Interviewer: An aspartate on a helix sits beside a hydrophobic patch on our target, the UPF0235 protein E3J82_03340 from a Thorarchaeota archaeon. The binder is a nanobody, and numbering runs sequentially along each chain.

Target: MCPTYMSKMVVEDTADGVLLRVVVKPKSRTRTFIAEIGVESVNLNLRAPAREGKANAELLKRVAKLLKLSTADVVLVSGSKSRDKTLLIRGVMADRVLGALQAVKNNK

Starting nanobody: QVQLQESGGGLVQAGGSLRLSCAASGNTGRILIAGWYRQAPGKEREFVAGIIGDVTDYADSVKGRFTISRDNAKNTVYLQMNSLKPEDTAVYYCAALFPRATRNYWGQGTQVTVSS

Structure prediction before any mutation:
Amino acid sequence: MCPTYMSKMVVEDTADGVLLRVVVKPKSRTRTFIAEIGVESVNLNLRAPAREGKANAELLKRVAKLLKLSTADVVLVSGSKSRDKTLLIRGVMADRVLGALQAVKNNK
Amino acid sequence: QVQLQESGGGLVQAGGSLRLSCAASGNTGRILIAGWYRQAPGKEREFVAGIIGDVTDYADSVKGRFTISRDNAKNTVYLQMNSLKPEDTAVYYCAALFPRATRNYWGQGTQVTVSS
Repeated sequence: MCPTYMSKMVVEDTADGVLLRVVVKPKSRTRTFIAEIGVESVNLNLRAPAREGKANAELLKRVAKLLKLSTADVVLVSGSKSRDKTLLIRGVMADRVLGALQAVKNNK
Repeated sequence: QVQLQESGGGLVQAGGSLRLSCAASGNTGRILIAGWYRQAPGKEREFVAGIIGDVTDYADSVKGRFTISRDNAKNTVYLQMNSLKPEDTAVYYCAALFPRATRNYWGQGTQVTVSS
């Protein structure tokens, strides 16, 4: 593994799919899913609490829905117990993921 | 074939300024995300600054001294480096995401040397 060559940008193409780097806020009262799209991560508001995997399940489901993919194509690969998470997304490329995030943020 | 080319590096006295450029060439489309990274000898490559749309981000060590910007017409990203310190001495690399790209692209690097 050679982590020194990874850009750590918010979206990053790999041989296995697209890495999407997120920072989650559980138990959020806002209806806005995408709070901020940054260079290194996207800030996401989740309704579910951070316990019993509920926030993680909501995260995967909402990202899959946003991308019009099956939940099976969106996998949590790091940060299961952290607000800083990395998802692996199959079946799309990084520019498609970024474009979908931007479209949703702009439409509220 | 897509290439990123950094330019603007060189030798400068502490307190001085340099402006780095990262120009995209080839049939690339517009840069979607760009970042500057640096690597000093014997150290790991570290993030310096990035830009996505109008959003910019900076490493704490360069905030207030460095400014990232871009010129979409030239498909070029810039790093204005002011108040340079010897600790800023490194090879500076740019990286970018392009539409329909299968990977992020990296430049070859440009040397910045800050003398005391």

How do they meet?

Designer: All structures and binding outcomes here are computed, not measured. The nanobody's CDR3 backbone hydrogen-bonds to that aspartate, Asp95, while its Ile33 and Ile52 cover the target's Met9, Val39 and Leu98. Mutations are always in the nanobody, and the residues they touch are the target's.

Interviewer: What about Gly50Leu and Ile52Leu in CDR2, with Leu97Ile and Asn104Asp in CDR3?

Designer: Gly50 grazes Val39, Ile52 rests on Val39 and Leu98, Leu97 meets Ala94, and Asn104 hydrogen-bonds to Ser7. The mutant scores far below the start. No reliable pose emerges, so contacts cannot explain why.

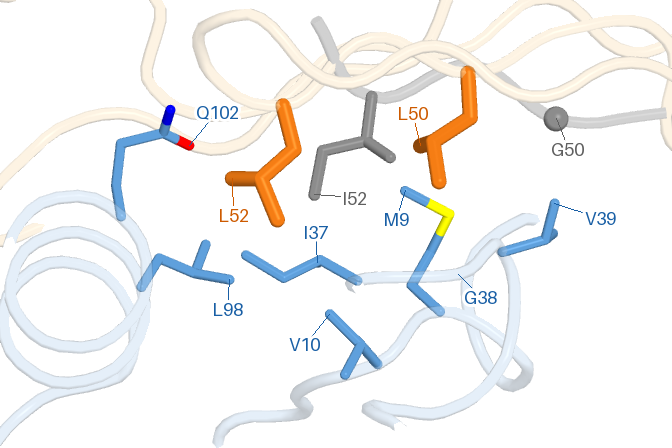
Ile52Leu and Gly50Leu near Val39 and Leu98, with old side chains gray, new ones orange and target residues blue. These views use one predicted model apiece and draw its polar contacts as dashes; the text goes by what most predictions agree on, which may be fewer bonds.

Interviewer: And Leu32Asp, Val55Thr, Asp57Asn and Phe98Lys?

Designer: Leu32 in CDR1 lies against Asp95, which Phe98 brushes. Val55 skims Ile37 to Val39, and Asp57 touches Val39 near Glu40. The predicted loss is large, with no dependable pose. An aspartate at 32 might repel the target's Asp95.

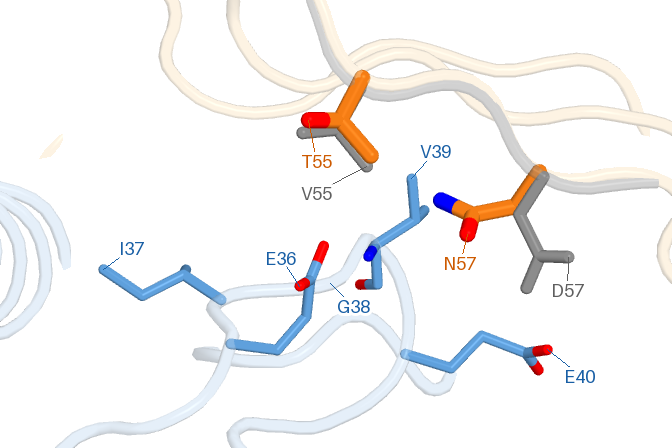
Asp57Asn and Val55Thr near Val39 and Glu40, overlaid on the earlier pose.

Interviewer: Suppose we try Ile52Tyr, Val55His, Asp57Ile and Arg103Glu?

Designer: The first three line the Val39 area, and Arg103 just reaches Asp13. This scores far below the start, and its placement is uncertain. Crowding in CDR2 or acid facing acid could be responsible.

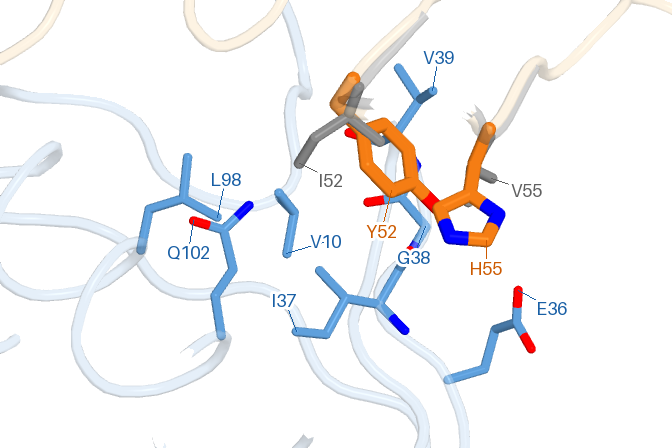
Ile52Tyr and Val55His near Val39 and Leu98, overlaid on the earlier pose.

Interviewer: What happens with Gly35Tyr, Ile52Leu, Arg100Gly and Thr102Gly?

Designer: Gly35 grazes Met9, Ile52 covers Val39 and Leu98, Arg100's backbone bonds to Asp95, and Thr102 brushes Asp13 and Met93. A predicted gain makes this the working design. Tyr35 lies on Met9 and Val39 and hydrogen-bonds to the backbone of Val10 and Val39. Leu52 keeps Leu98, and Gly100 keeps the Asp95 bond, which needs no side chain. The glycines may help CDR3 settle, but no mutation is isolated.

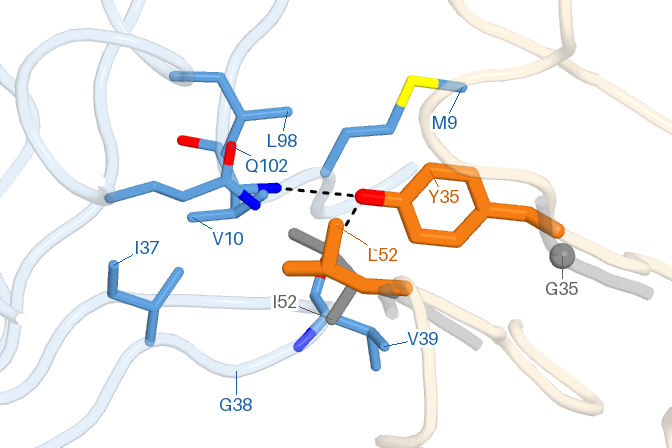
Ile52Leu and Gly35Tyr with Met9, Val10, Val39 and Leu98.

Interviewer: From there, Leu32Asn, Tyr35Phe, Leu52Ile and Arg103Thr?

Designer: Leu32 skims Asp95 and Leu98, Tyr35 makes those two bonds, Leu52 contacts Leu98, and Arg103's backbone bonds to Asp13. The result is a large predicted loss. Asn32 bonds to Gln102 and Thr103 to Asp13, while Phe35 keeps its packing without the hydrogen bonds. Burying a ring against backbone without satisfying its polar groups may be costly.

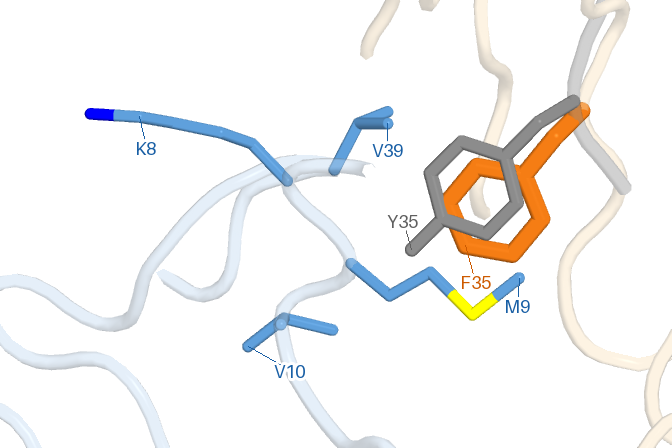
Tyr35Phe beside Met9, Val10 and Val39.

Interviewer: How about Leu97Phe, Gly100Asn and Gly102Ile, all in CDR3?

Designer: Leu97 sits on Ala94, Gly100 bonds to Asp95, and Gly102 lightly touches Asp13 and Met93. The mutant scores far below the working design and finds no convincing pose. Perhaps the loop cannot accommodate the bulk.

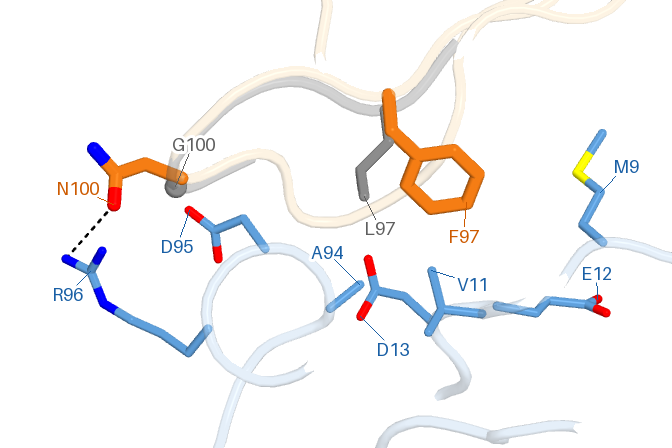
Leu97Phe and Gly100Asn near Ala94 and Asp95.

Interviewer: And Thr28Val, Ile33Leu, Val55Ser and Asn104Met?

Designer: Thr28 has no lasting contact, Ile33 meets Val39, Val55 skims Ile37 and Val39, and Asn104 lies against Glu12. This scores above the working design and replaces it. Leu33 reaches Leu98, and Met104 rests on Met9 while its backbone bonds to Asp13. Better hydrophobic coverage is a plausible reason.

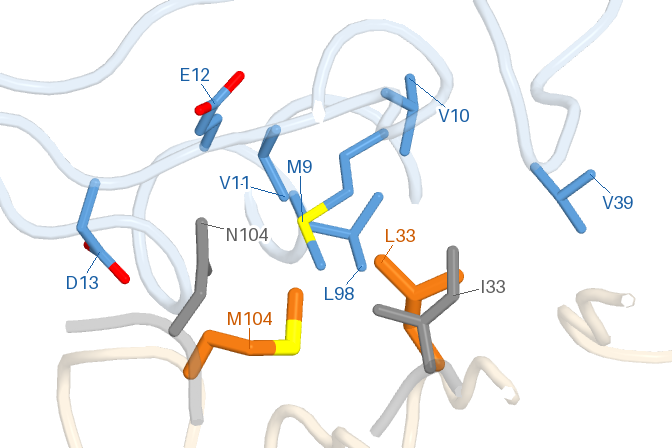
Asn104Met and Ile33Leu with Met9, Asp13 and Leu98.

Interviewer: What of Tyr35Gly, Ser55Val, Pro99Arg and Ala101Ser?

Designer: Tyr35 packs and bonds as before, Ser55 skims Ile37 to Val39, Pro99 grazes Asp95, and Ala101's backbone bonds to it. A predicted loss follows. Gly35 hardly reaches Met9, and Met104 loses it, though Leu33 moves onto it. The other three positions keep their contacts, leaving the cause unclear.

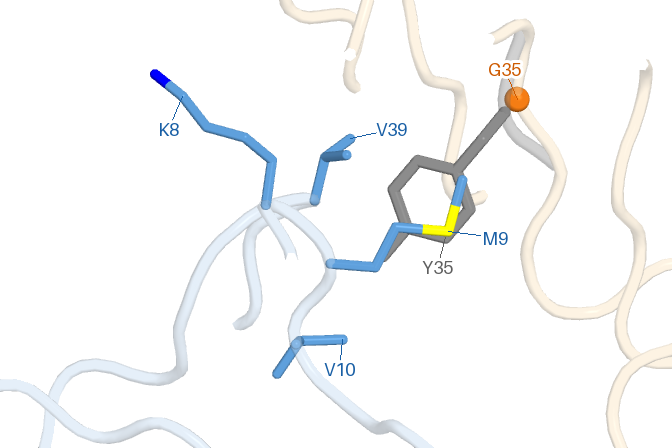
Tyr35Gly beside Met9, Val10 and Val39.

Interviewer: Take Tyr35Gly and Pro99Arg with Asp57Ser instead?

Designer: Positions 35 and 99 start as before, and Asp57 presses on Val39 and Glu40, acid beside acid. The mutant scores above the working design and takes its place. Ser57 hydrogen-bonds to Glu40, probably turning repulsion into attraction. The nanobody's Leu33 and Phe47 pick up Met9, so the tyrosine appears dispensable here.

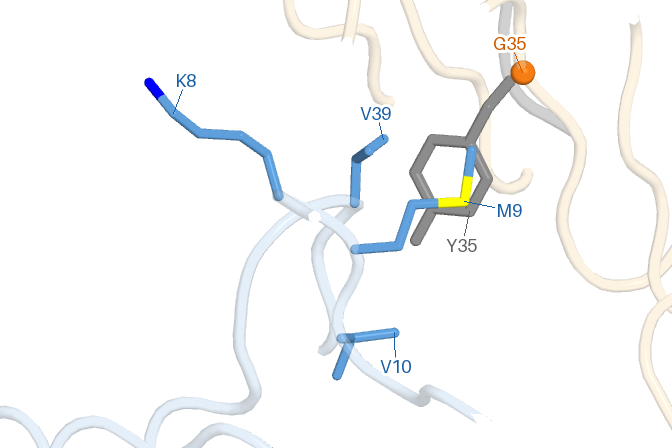
Tyr35Gly with Lys8, Met9, Val10 and Val39.

Interviewer: Then Leu33Val, Leu97Tyr, Ala101Lys and Gly102Tyr?

Designer: Leu33 now spans Met9, Val39 and Leu98, and Leu97 covers Ala94, Asp95 and Leu98. Ala101's backbone bonds to Asp95, and Gly102's to Ala94 and Asp95. The predicted loss is large. Tyr97 gains bonds to Asp13, but Val33 keeps only Met9, and the bonds from 101 and 102 vanish. The new contacts apparently cannot replace that grip on the helix.

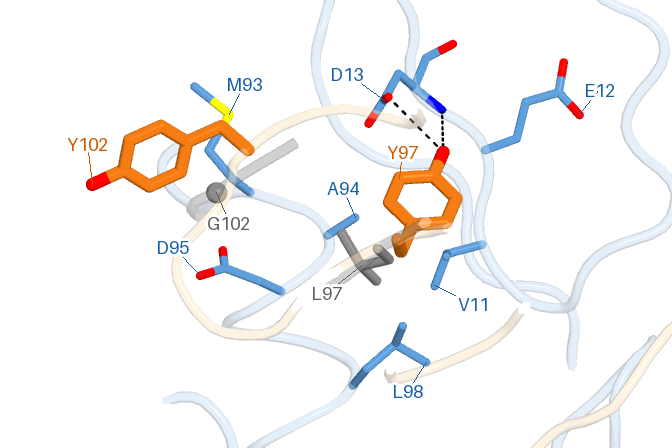
Leu97Tyr and Gly102Tyr among Asp13, Ala94 and Asp95.

Interviewer: What about Ser57Asp, Arg99Phe and Ala101Ser?

Designer: Ser57 bonds to Glu40, Arg99 brushes Asp95, and Ala101 bonds to it. This one scores below the working design. Asp57 loses the bond and restores the like-charge pairing, a likely cause. However, Ser101 has now appeared in two losses despite keeping its bond, so it could contribute.

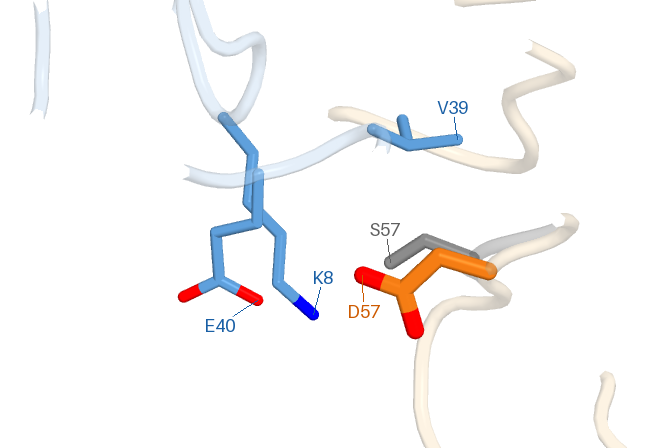
Ser57Asp near Lys8, Val39 and Glu40.

Interviewer: And Leu97Arg, Phe98His and Arg103Lys?

Designer: Leu97 lies along the helix, Phe98 grazes Asp95, and Arg103 grazes Asp13 and Met93. They bring a large predicted loss. Arg97 forms a salt bridge with Asp13 but leaves Asp95 and Leu98, and several backbone bonds from 101 and 102 disappear. The loop seems to be drawn out of position.

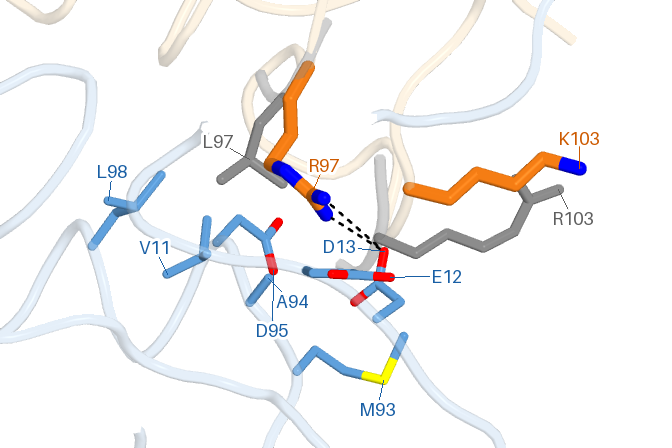
Leu97Arg and Arg103Lys near Asp13, Ala94 and Asp95.

Interviewer: How do Leu52Asn, Leu97Phe and Gly102Lys fare?

Designer: Leu52 covers Ile37, Val39 and Leu98, while Leu97 and Gly102 hold the helix. The mutant scores far below the working design. Asn52 bonds to Gly38's backbone but gives up Ile37 and Leu98, Phe97 extends toward Val11 and Asp13, and Lys102 makes no helix bonds. Lost packing and lost bonds may both matter.

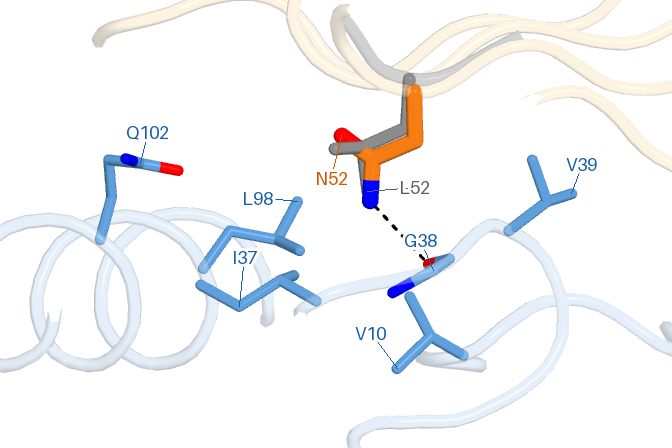
Leu52Asn among Ile37, Gly38, Val39 and Leu98.

Interviewer: Consider Leu32Ile, Gly50Asp, Ser55Lys and Gly102Asn.

Designer: Leu32 rests on Asp95, Gly50 skims Met9 and Val39, Ser55 skims Gly38 and Val39, and Gly102 bonds to the helix. The predicted loss is large, with no trustworthy pose to interpret. A charge at 50 would plausibly suit that hydrophobic surface poorly.

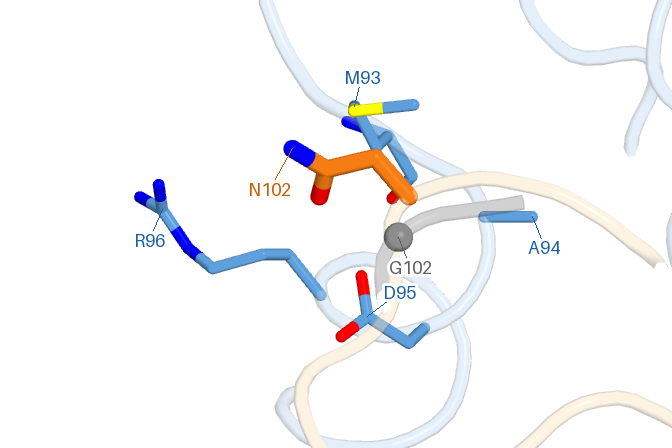
Gly102Asn near Ala94 and Asp95, overlaid on the earlier pose.

Interviewer: What about Ala34Leu, Gly35Tyr and Ile51Trp?

Designer: Ala34 and Gly35 lightly touch Met9, and Ile51 grazes Val39. Together the mutations score below the working design. Tyr35 regains its packing and bonds, but Leu33 loses Met9 and Val39, and the nanobody's Phe47 loses Met9. Leu34 and Trp51 add no real contact. The tyrosine may compete with its neighbors for the same surface.

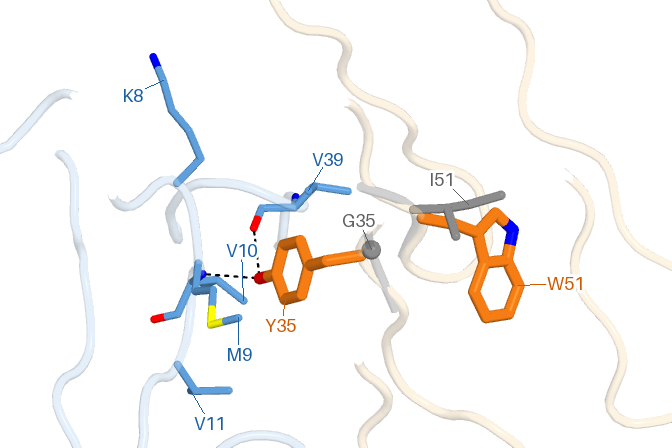
Gly35Tyr and Ile51Trp near Met9, Val10 and Val39.

Interviewer: And Leu32Ile, Ser55Leu, Ser57Pro and Arg99Val?

Designer: Leu32 and, faintly, Arg99 touch Asp95, Ser55 skims Gly38 and Val39, and Ser57 bonds to Glu40. The outcome is a large predicted loss. Ile32 adds Leu98, but Leu52 loses it. Pro57 cannot donate the bond to Glu40, which may explain part of the drop.

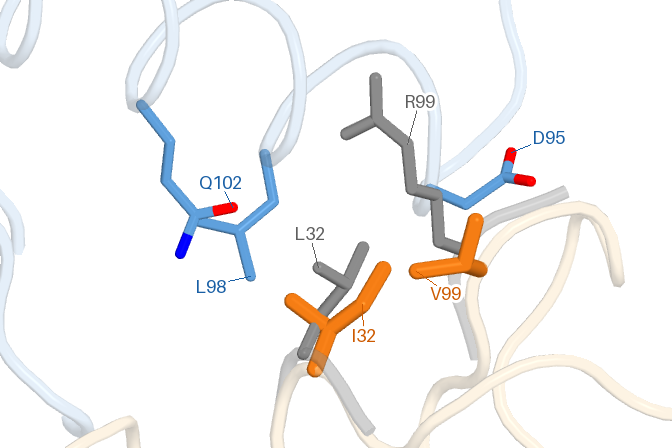
Leu32Ile and Arg99Val near Asp95, Leu98 and Gln102.

Interviewer: Which design comes out best overall?

Designer: The working design formed by Tyr35Gly, Asp57Ser and Pro99Arg. It also carries Thr28Val, Ile33Leu, Ile52Leu, Val55Ser, Arg100Gly, Thr102Gly and Asn104Met, and scores far above the start, with a confidently predicted interface.

Final nanobody: QVQLQESGGGLVQAGGSLRLSCAASGNVGRILLAGWYRQAPGKEREFVAGILGDSTSYADSVKGRFTISRDNAKNTVYLQMNSLKPEDTAVYYCAALFRGAGRMYWGQGTQVTVSS

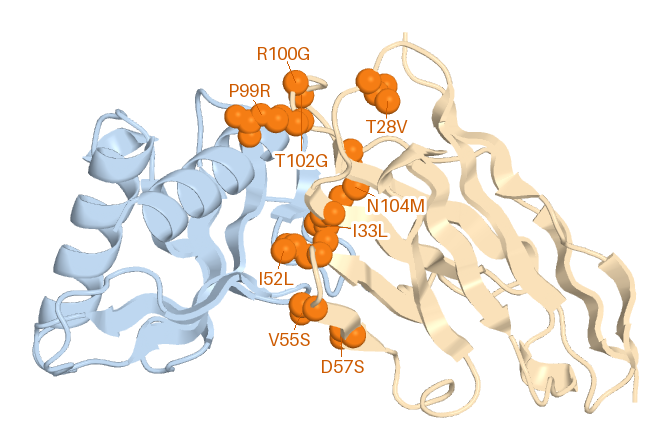
The final complex, with the target pale blue, the binder pale orange and side chains that differ from the start as orange spheres.

Interviewer: So what does this target want from a binder?

Designer: The predictions favor leucines at nanobody positions 33, 52 and 97, covering the target's Met9, Ile37, Val39, Ala94 and Leu98, with Leu32 against Asp95. The framework's Tyr37 and Phe47 help cover the target's Met6, Lys8 and Met9. A compact Gly100, Ala101, Gly102 stretch offers its backbone to Asp95, Met104's backbone bonds to Asp13, and a small hydrogen-bond donor at 57 suits Glu40.

They disfavor an acid at 57, side chains added at 50 or at the glycine in 102, and trading Leu97's helix packing for contacts with Asp13. Since the mutations came in groups, these preferences remain inferences.